The site considered here on mug51, a protein from Schizosaccharomyces pombe, poses a mixed chemical problem. A nanobody must cover hydrophobic side chains on helices while accommodating charged and polar groups on the neighbouring loops. Every structure below is computed, and every statement about binding rests on a prediction, not a measurement.

Target sequence: MPALLKINKKKNGQTKIDRLFSKRRKTSLAIEKNHSKASMCTGQSPLNIISYNVPPLIVLRNKTIRNSIEVLVEEMFRDIQMRQQTNVLVAQCPRMIVETQLIGLFQSNYTSVAEELEQSIRTGDIRRLYLNRSDKFCGESCLILRPEFDKLFTYYLCKFKDQEHIYTLIFKLHKLLIENPLPSYTSEELKFNWEERRLLISMGFLILAGTDSYGISLPNLGIFTHILRNSRNDLSNYLKKRPYREVIESSLYNRNVSVACKKKNEAFFGWKFRLCDAIGAGLVDSFMTTCGRAFRLTKKGLEMKF

Starting nanobody: EVQLVESGGGLVQPGGSLTLSCAASGFTFSYYDLAWYRQAPGKKRELVAGITYGGDTVYMDSVKGRFTISRDNAKNSVYLQMNSLRAEDTAVYYCATDLGYSSSWYEGYFDYWGQGTLVTVSS

Structure prediction before any mutation:
Amino acid sequence: MPALLKINKKKNGQTKIDRLFSKRRKTSLAIEKNHSKASMCTGQSPLNIISYNVPPLIVLRNKTIRNSIEVLVEEMFRDIQMRQQTNVLVAQCPRMIVETQLIGLFQSNYTSVAEELEQSIRTGDIRRLYLNRSDKFCGESCLILRPEFDKLFTYYLCKFKDQEHIYTLIFKLHKLLIENPLPSYTSEELKFNWEERRLLISMGFLILAGTDSYGISLPNLGIFTHILRNSRNDLSNYLKKRPYREVIESSLYNRNVSVACKKKNEAFFGWKFRLCDAIGAGLVDSFMTTCGRAFRLTKKGLEMKF
Amino acid sequence: EVQLVESGGGLVQPGGSLTLSCAASGFTFSYYDLAWYRQAPGKKRELVAGITYGGDTVYMDSVKGRFTISRDNAKNSVYLQMNSLRAEDTAVYYCATDLGYSSSWYEGYFDYWGQGTLVTVSS
């Protein structure tokens, strides 16, 4: 009945962003402070090259992470909307990004970006939402800007307007989150009794991230993670069938979307956004060839099931 | 038109077994979560078991170990195997799906329900 019972708890699936970044640092040695051990990490050169291949419209010219996220969201949703205008999921999808897209986009520069991001969360300009699904997004989070966050709460307040107990609970939660924005909350900071917290968990607004640590989520993250899951599954399945599990980037852009999107209830983010996510989630490695940038499925990407 | 049709309900003795089936149509079955809920007379409807599109399962505490939910995406069907039935399992059992991808088993998010199938456990 609680949302936590719905989500299969892989050890690091619901975990904090710090745990995700720790796994990134461990597997993505090229981005970090492995100065004396840099000789063991060959990814420094290819990862730096990938950093400079970010979409030209967004982050190289922005001064704040908030504005960078806004542009990234705008471009990603413009792209999918243009390609899938009649898809109901696209129309209903919350406007947000998965944090692995930022990790893949900024790569070696992510440490400084992460610091600015935490400041924006504490001001309430950006909200980190934990993935609250039983799919395989354990340990990942999404980032949403304040206006979209408030809009989603307004939607649920409207949905439950005739159920005073539920309405009051959602209203109090939203007010608390606005007035005291934190990355996570203890039971004392939430100011709800155990029954209220249990109900909020079951409804998908809270997620238990530790012994007395609650992360924030939203029920409509499911639409976003469904589209993301489809995007990751498609890439993984395609690479599994390639020689050496490799592909030239240009081949991906030529791949017909209709092969992967044949049903009204399926949707896929654009390739540049999917590749950012795949790099940041550790599903692929990138490297340069004489034919251009190429991607290879990692062990994690090979073993991941959606 | 989204349709969910339950079958397999009936009268069974305590300790017995029963398999419920739910046939789905009108949507892409393999992409959505499915659940079984039940409602006993005078009681609130409650989640019995759920299964995600990825195959992960959840059970209410009182049925854990006795009931098994499964899905067959090729047959667009979800099943509830009920073993070691008890009198308190007597209820109308409903199949439900959440096409909104709420990531929650909260029944308020499930917009599509079957007609229900009655299970009676009686000595």

Numbering is sequential along each chain, with no antibody scheme. At the start, the binder's CDR3 lays Tyr101 against target Leu89 and Ile223, and Tyr106 and Tyr109 against the patch around target Phe160 and Met203. In CDR2, Tyr53 hydrogen-bonds to target Arg229, and Asp56 pairs with target Lys136. This design is the first running best, and each mutant is built on the running best and compared with it.

What happens with Y32Q in CDR1 and Y109H in CDR3?

Result: Predicted affinity is about unchanged, and neither substitution is kept. Binder position 32 has no steady contact in either form. Histidine at 109 retains the tyrosine's packing with target Tyr156, Phe160 and Pro219 and its hydrogen bond to the Met203 backbone, but stops packing against Lys159 and Met203. The pose shifts, and new contacts from binder Ser30 and Thr52 may compensate.

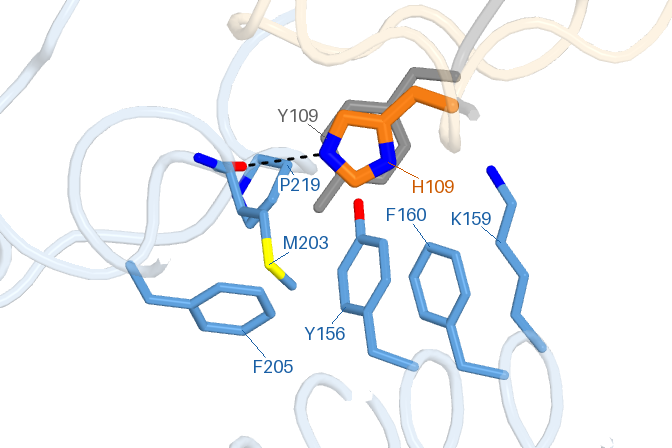
Y109H is shown with the old side chain in gray, the new one in orange, and target residues including Tyr156, Phe160 and Met203 in blue. In every panel, a dashed line is a polar contact in that particular model; a bond that most other predictions lack is treated as absent in the text.

How do Y109W and Y112L, both in CDR3, fare?

Result: Predicted affinity falls sharply. Binder Tyr109 lay across the Phe160 patch of the target, while binder Tyr112 had no steady contact. Tryptophan may be too bulky here, but the mutant cannot be placed reliably, so no contacts confirm this.

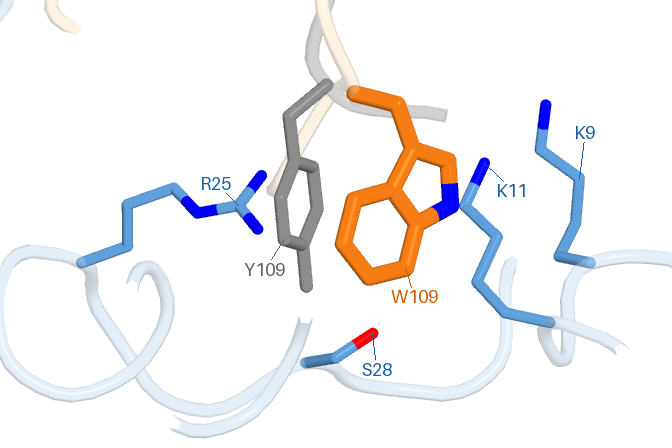
Y109W is shown with the old binder overlaid on the new pose, near target Lys9, Lys11, Arg25 and Ser28.

What if Y112L accompanies Y106F, also in CDR3?

Result: This mutant is expected to be a much weaker binder. Binder Tyr106 rested against target Phe160, Leu199 and Met203, and phenylalanine removes only its hydroxyl. With two substitutions and no trustworthy pose, the loss cannot be assigned to that group.

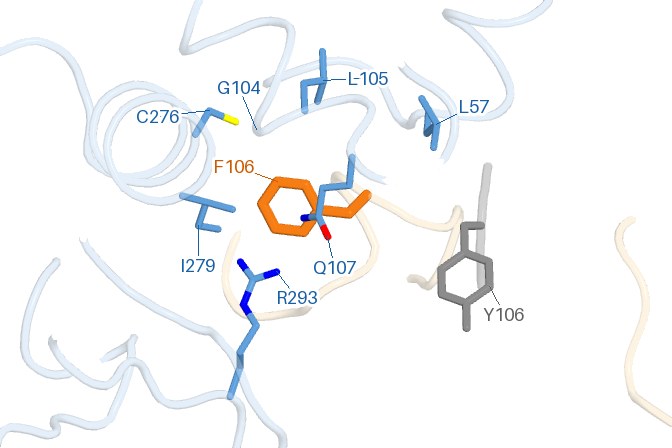
Y106F is shown with the old binder overlaid on the new pose, near target Leu57, Leu105, Ile279 and Arg293.

And if Y112L comes with L99T in the same loop?

Result: Predicted affinity again falls steeply. Neither original residue had a steady target contact, and the mutant's placement is uncertain, so contacts offer no explanation. Y112L is common to these three losses but has not been tested alone.

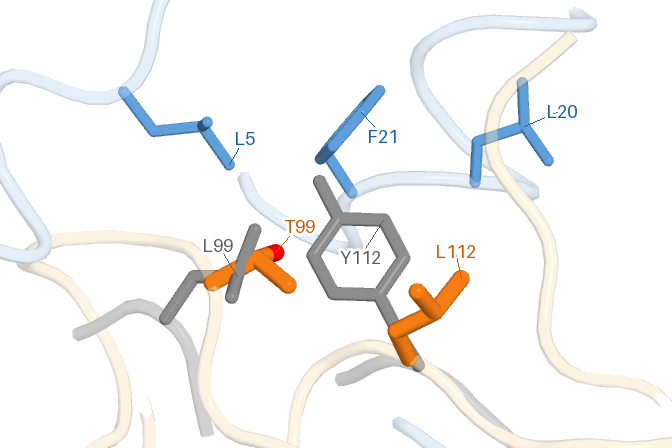
L99T and Y112L are shown with the old binder overlaid on the new pose, near target Leu5, Leu20 and Phe21.

What does Y112L do alongside D33F in CDR1?

Result: Predicted affinity rises, and this mutant becomes the running best. Neither position touches the target steadily before or after. The pose shifts, bringing binder Tyr31 onto target Leu89 and binder Tyr53 onto target Ile223, while the salt bridge to target Lys136 is lost. An indirect effect on loop shape is plausible, and Leu112 is evidently tolerated in this setting.

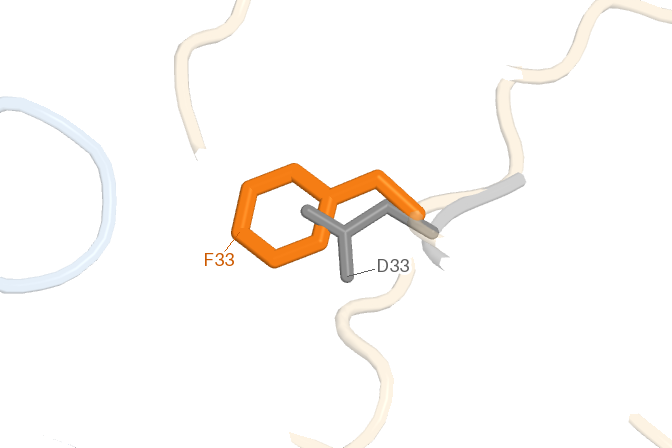
D33F is shown with the old binder overlaid on the new pose and no target residue close enough to draw.

What follows from F33G and L99Y?

Result: A much weaker binder is expected. Binder Gly33 has no steady contact, and Tyr99 only grazes target Gln92. In the shifted pose, binder Tyr53 stops packing against target Ile223, and binder Ser102 loses its hydrogen bond to target Tyr156. Glycine may loosen the loops, or the larger tyrosine may displace them.

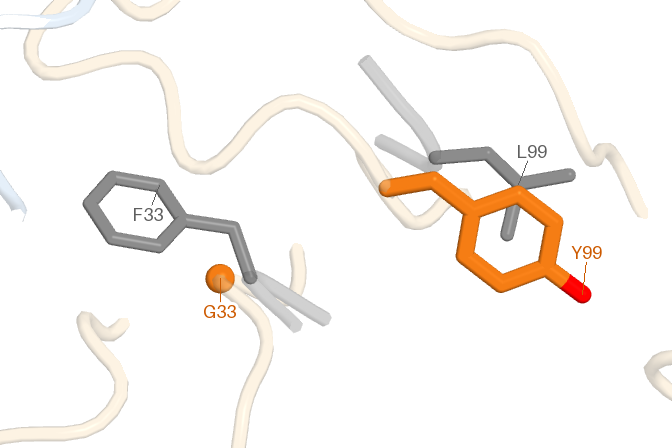
L99Y and F33G are shown with no target residue close enough to draw.

How does the binder respond to T28E and L34M in CDR1, with S103D in CDR3?

Result: Predicted affinity holds about level, so the running best stays. Binder Glu28 gains a salt bridge to target Lys264, while binder Met34 has no steady contact. Aspartate at 103 keeps the serine's packing with target Gly222 and adds hydrogen bonds, but lies near the negative target Asp135. That repulsion, and lost salt bridges to target Arg133 and Lys159, may cancel the gains.

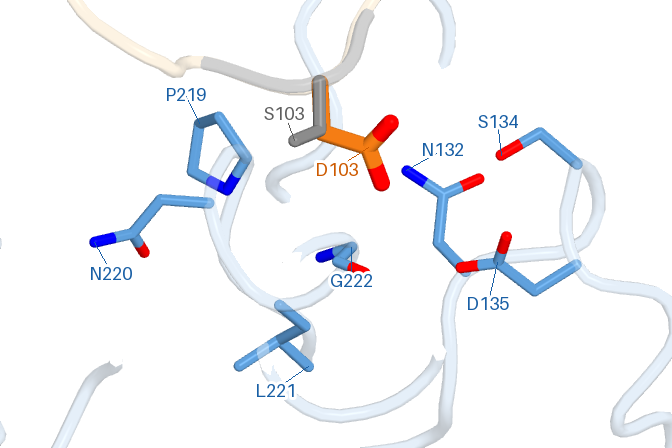
S103D is shown among target residues including Asn132, Asp135 and Gly222.

What comes of F33D together with G50V in CDR2?

Result: Predicted affinity falls a long way. Neither position had a steady contact, and no dependable pose emerges to explain the loss. Restoring a charge at 33 or adding bulk at 50 could disturb the binder's own packing.

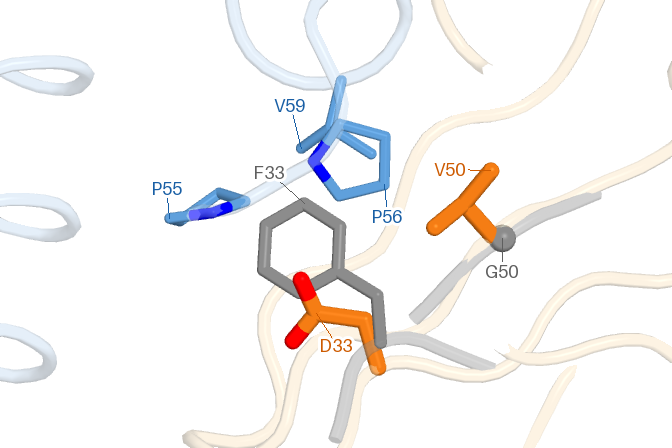
F33D and G50V are shown with the old binder overlaid on the new pose, near target Pro55, Pro56 and Val59.

What about Y101F, S103D and S104T, all in CDR3?

Result: This mutant is expected to be a stronger binder, and all three substitutions carry forward. Phenylalanine keeps the tyrosine's contacts with target Val88, Leu89, Gln92 and Ile223, suggesting that this largely hydrophobic patch needs no hydroxyl. Binder Asp103 adds hydrogen bonds to target Arg133 and the backbone of Gly222 and Ile223. Threonine at 104 trades the serine's hydrogen bonds for packing against target Pro219. No one substitution can take the credit.

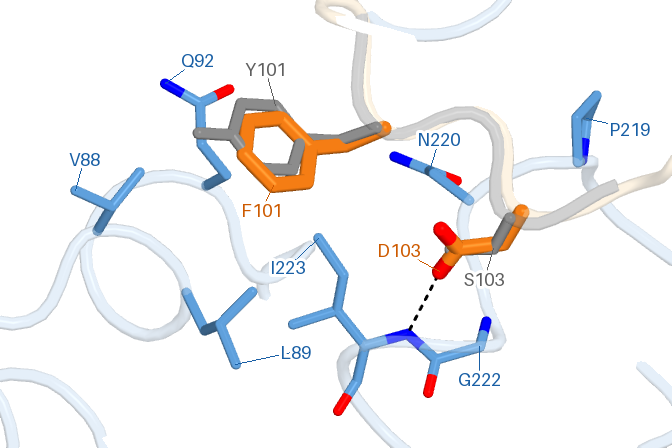
Y101F and S103D are shown with target residues including Val88, Leu89, Gly222 and Ile223.

Where do L34M, T52H in CDR2, and T104H lead?

Result: Predicted affinity falls heavily. Binder His104 reaches beyond target Pro219 to Arg133, Met203 and Gly204, while binder positions 34 and 52 make no steady contact. However, binder Tyr31 and Tyr53 both leave target Leu89, which may outweigh the local gain.

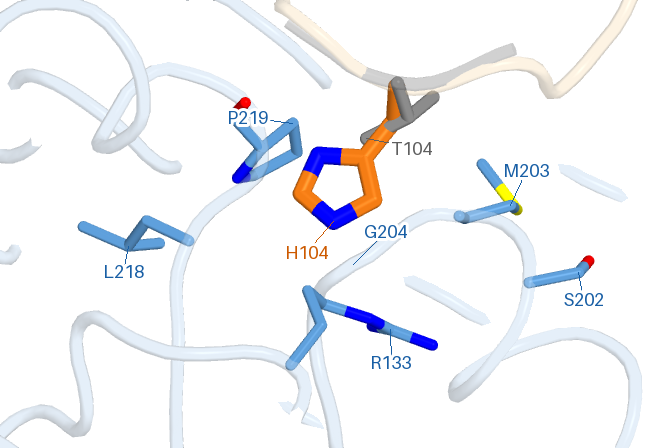
T104H is shown with target residues including Arg133, Met203, Gly204 and Pro219.

What is the effect of S30R in CDR1 with T52H?

Result: The mutant is expected to bind far more weakly. Where serine only brushed target Asn265, binder Arg30 pairs with target Glu266 but also approaches the positive Lys263. Binder His52 makes only glancing contact. Charge repulsion and lost packing at target Val88 and Leu89 may both contribute.

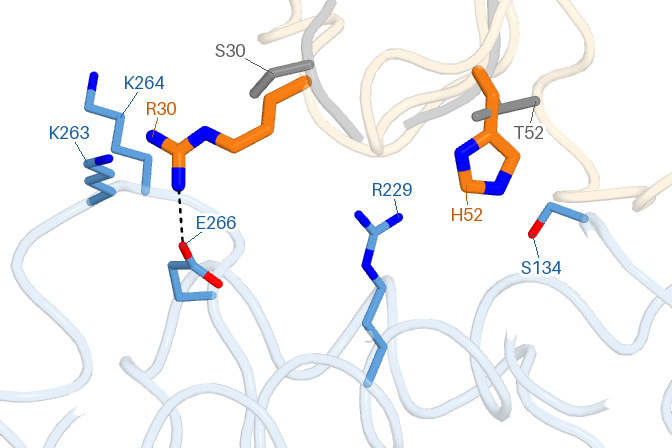
S30R and T52H are shown with the old binder overlaid on the new pose, near target Ser134, Arg229, Lys263 and Glu266.

How does T28E fare with T52R and G54E in CDR2?

Result: Predicted affinity falls. Binder Glu28 rests on target Asn265 without a salt bridge, and binder Glu54, like the glycine it replaces, hardly reaches the target. Arginine at the previously uninvolved position 52 sits near target Arg133 and Arg229, where repulsion is likely. Some packing at target Val88 and Leu89 again disappears.

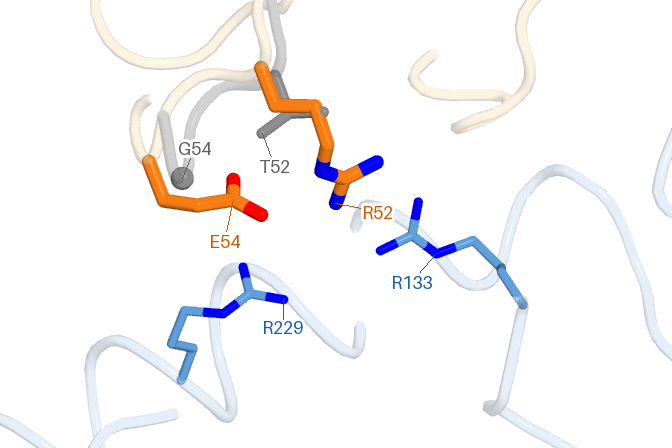
T52R and G54E are shown with the old binder overlaid on the new pose, near target Arg133 and Arg229.

What do F33T, L99S and D103S do together?

Result: A weaker binder is predicted. Serine at 103 bonds to the backbone of target Pro219 but gives up the aspartate's hydrogen bonds to Arg133, Gly222 and Ile223. That may be a poor exchange, although the smaller binder residues at 33 and 99, with little or no target contact, could also act indirectly.

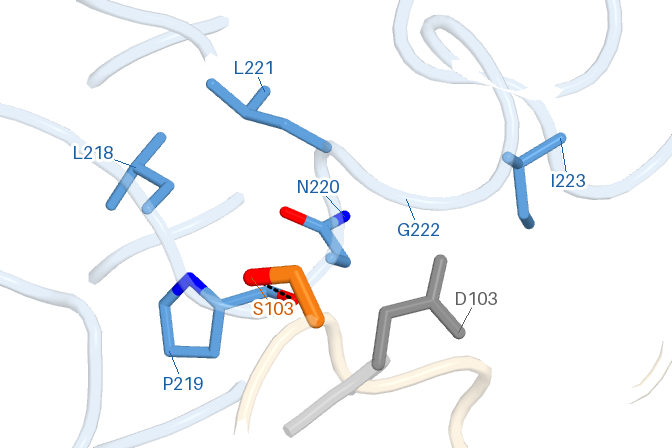
D103S is shown beside the target stretch from Leu218 to Ile223.

What happens when T28E, L34M and T104H are combined?

Result: Predicted affinity rises slightly, making this the running best. Binder Glu28 forms a salt bridge with target Lys264, and binder His104 lies against target Met203 and Gly204, whereas threonine touched Pro219. Binder Met34 still has no steady contact. The earlier mutant with L34M and T104H had T52H instead of T28E, so its large loss probably reflects that difference.

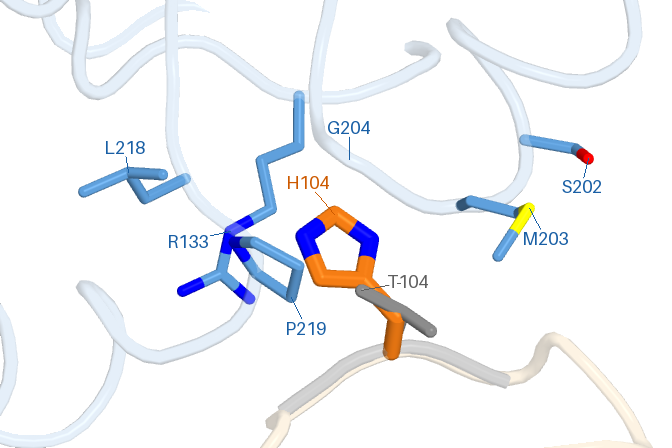
T104H is shown near target Arg133, Met203, Gly204 and Pro219.

How do Y31L in CDR1 and H104L affect the design?

Result: Predicted affinity drops sharply. Binder Tyr31 spanned target Val88, Leu89, Lys264 and Asn265 and hydrogen-bonded to the Lys264 backbone. In a shifted pose, leucine meets target His226 and Glu266 instead, and binder Leu104 touches target Arg133 in place of Met203 and Gly204. Hydrophobicity alone seems not to replace a flat, polar ring at one or both positions.

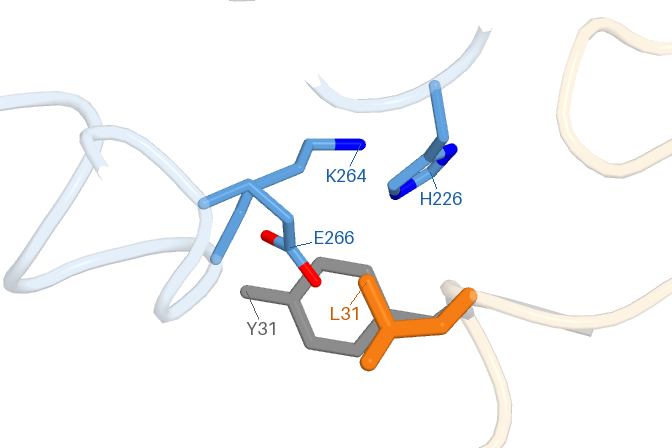
Y31L is shown with the old binder overlaid on the new pose, near target His226, Lys264 and Glu266.

What does F33M do on its own?

Result: The mutant is expected to be a slightly stronger binder, and the substitution is kept. Neither side chain contacts the target steadily, but binder His104 gains a hydrogen bond to target Asn132. Flexible methionine may let CDR3 settle a little differently.

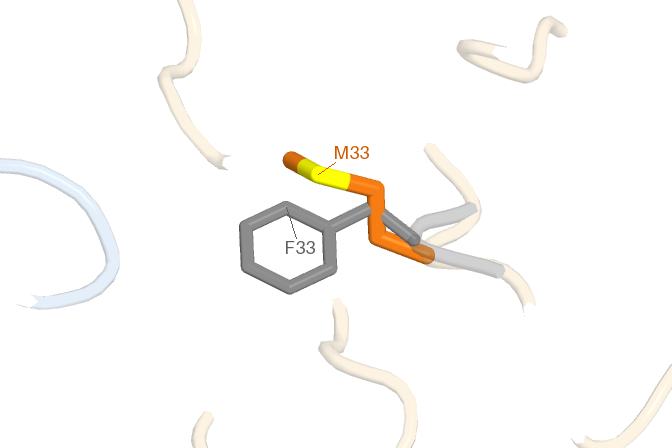
F33M is shown with no target residue close enough to draw.

What do S30R and T52H do on this running best?

Result: Predicted affinity barely moves, and the pair is not adopted. Neither new side chain has a steady contact. The backbone hydrogen bond from binder Ser30 to target Asn265 disappears, as does the salt bridge to target Lys264, so the contacts do not explain the even outcome. The same pair cost far more earlier, showing how much the surrounding sequence matters.

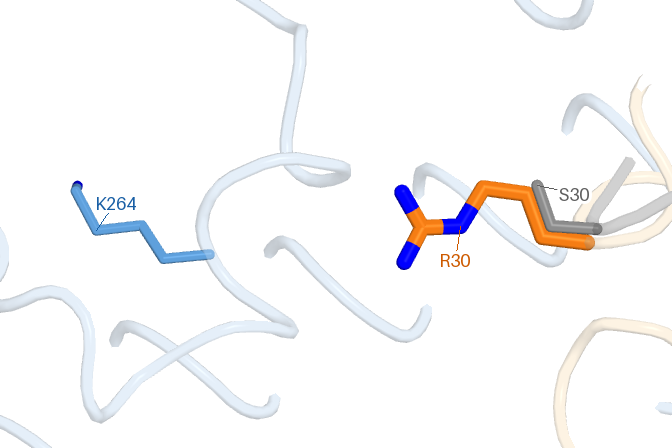
S30R is shown with target Lys264.

How does S30Y fare with S102H in CDR3?

Result: Predicted affinity falls greatly. Binder Tyr30 contacts target Asn265 and Glu266. Histidine at 102 touches more of the target than serine did but loses the hydrogen bond to target Tyr156. Binder Glu28 also loses its salt bridge, and binder Tyr31 its packing with target Lys264 and Asn265, perhaps because the larger side chains displace CDR1.

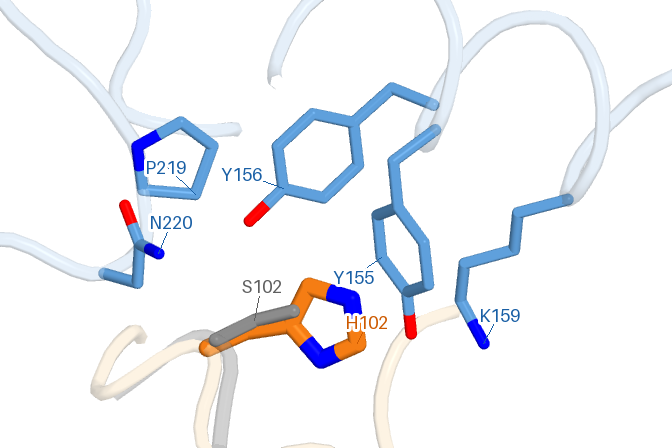
S102H is shown with target residues including Tyr156, Lys159, Pro219 and Asn220.

The best design overall is the one produced by F33M. It differs from the start by T28E, D33M, L34M, Y101F, S103D, S104H and Y112L. Its interface is modelled with confidence, and it is expected to be a far stronger binder than the starting nanobody.

Final sequence: EVQLVESGGGLVQPGGSLTLSCAASGFEFSYYMMAWYRQAPGKKRELVAGITYGGDTVYMDSVKGRFTISRDNAKNSVYLQMNSLRAEDTAVYYCATDLGFSDHWYEGYFDLWGQGTLVTVSS

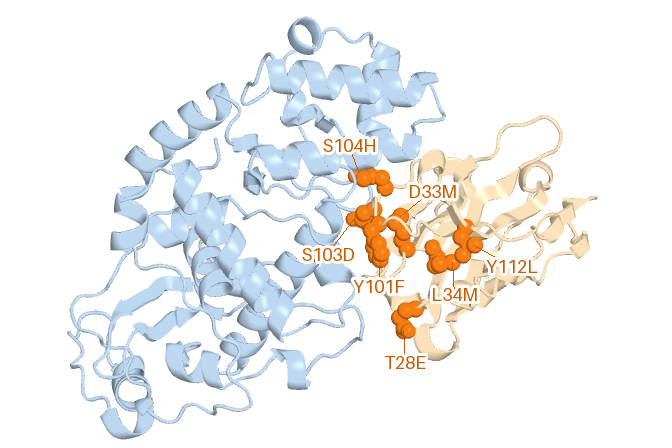
The whole final complex is shown with the target in pale blue, the binder in pale orange, and side chains that differ from the start as orange spheres.

For this target, the predictions favor aromatic rings over two hydrophobic patches. Binder Phe101, Tyr31 and Tyr53 gather around target Leu89, while binder Tyr106 and Tyr109 cover target Phe160 and Met203. Around these, the favored design places a small hydrogen-bonding serine at 102, aspartate at 103, histidine at 104, and glutamate at 28 facing target Lys264. Most of these preferences come from combined substitutions and remain tentative. Only binder position 33 is tested alone, and there methionine slightly outdoes phenylalanine without steadily touching the target.

The predictions argue against positive charge at binder position 52 near target Arg133 and Arg229, against combinations that put a small or charged residue at 33, and against those that add bulk at 102 or 109. Changes that pull binder Tyr31 or Tyr53 away from target Val88 and Leu89 repeatedly accompany lower predicted affinity, even when they add contacts elsewhere.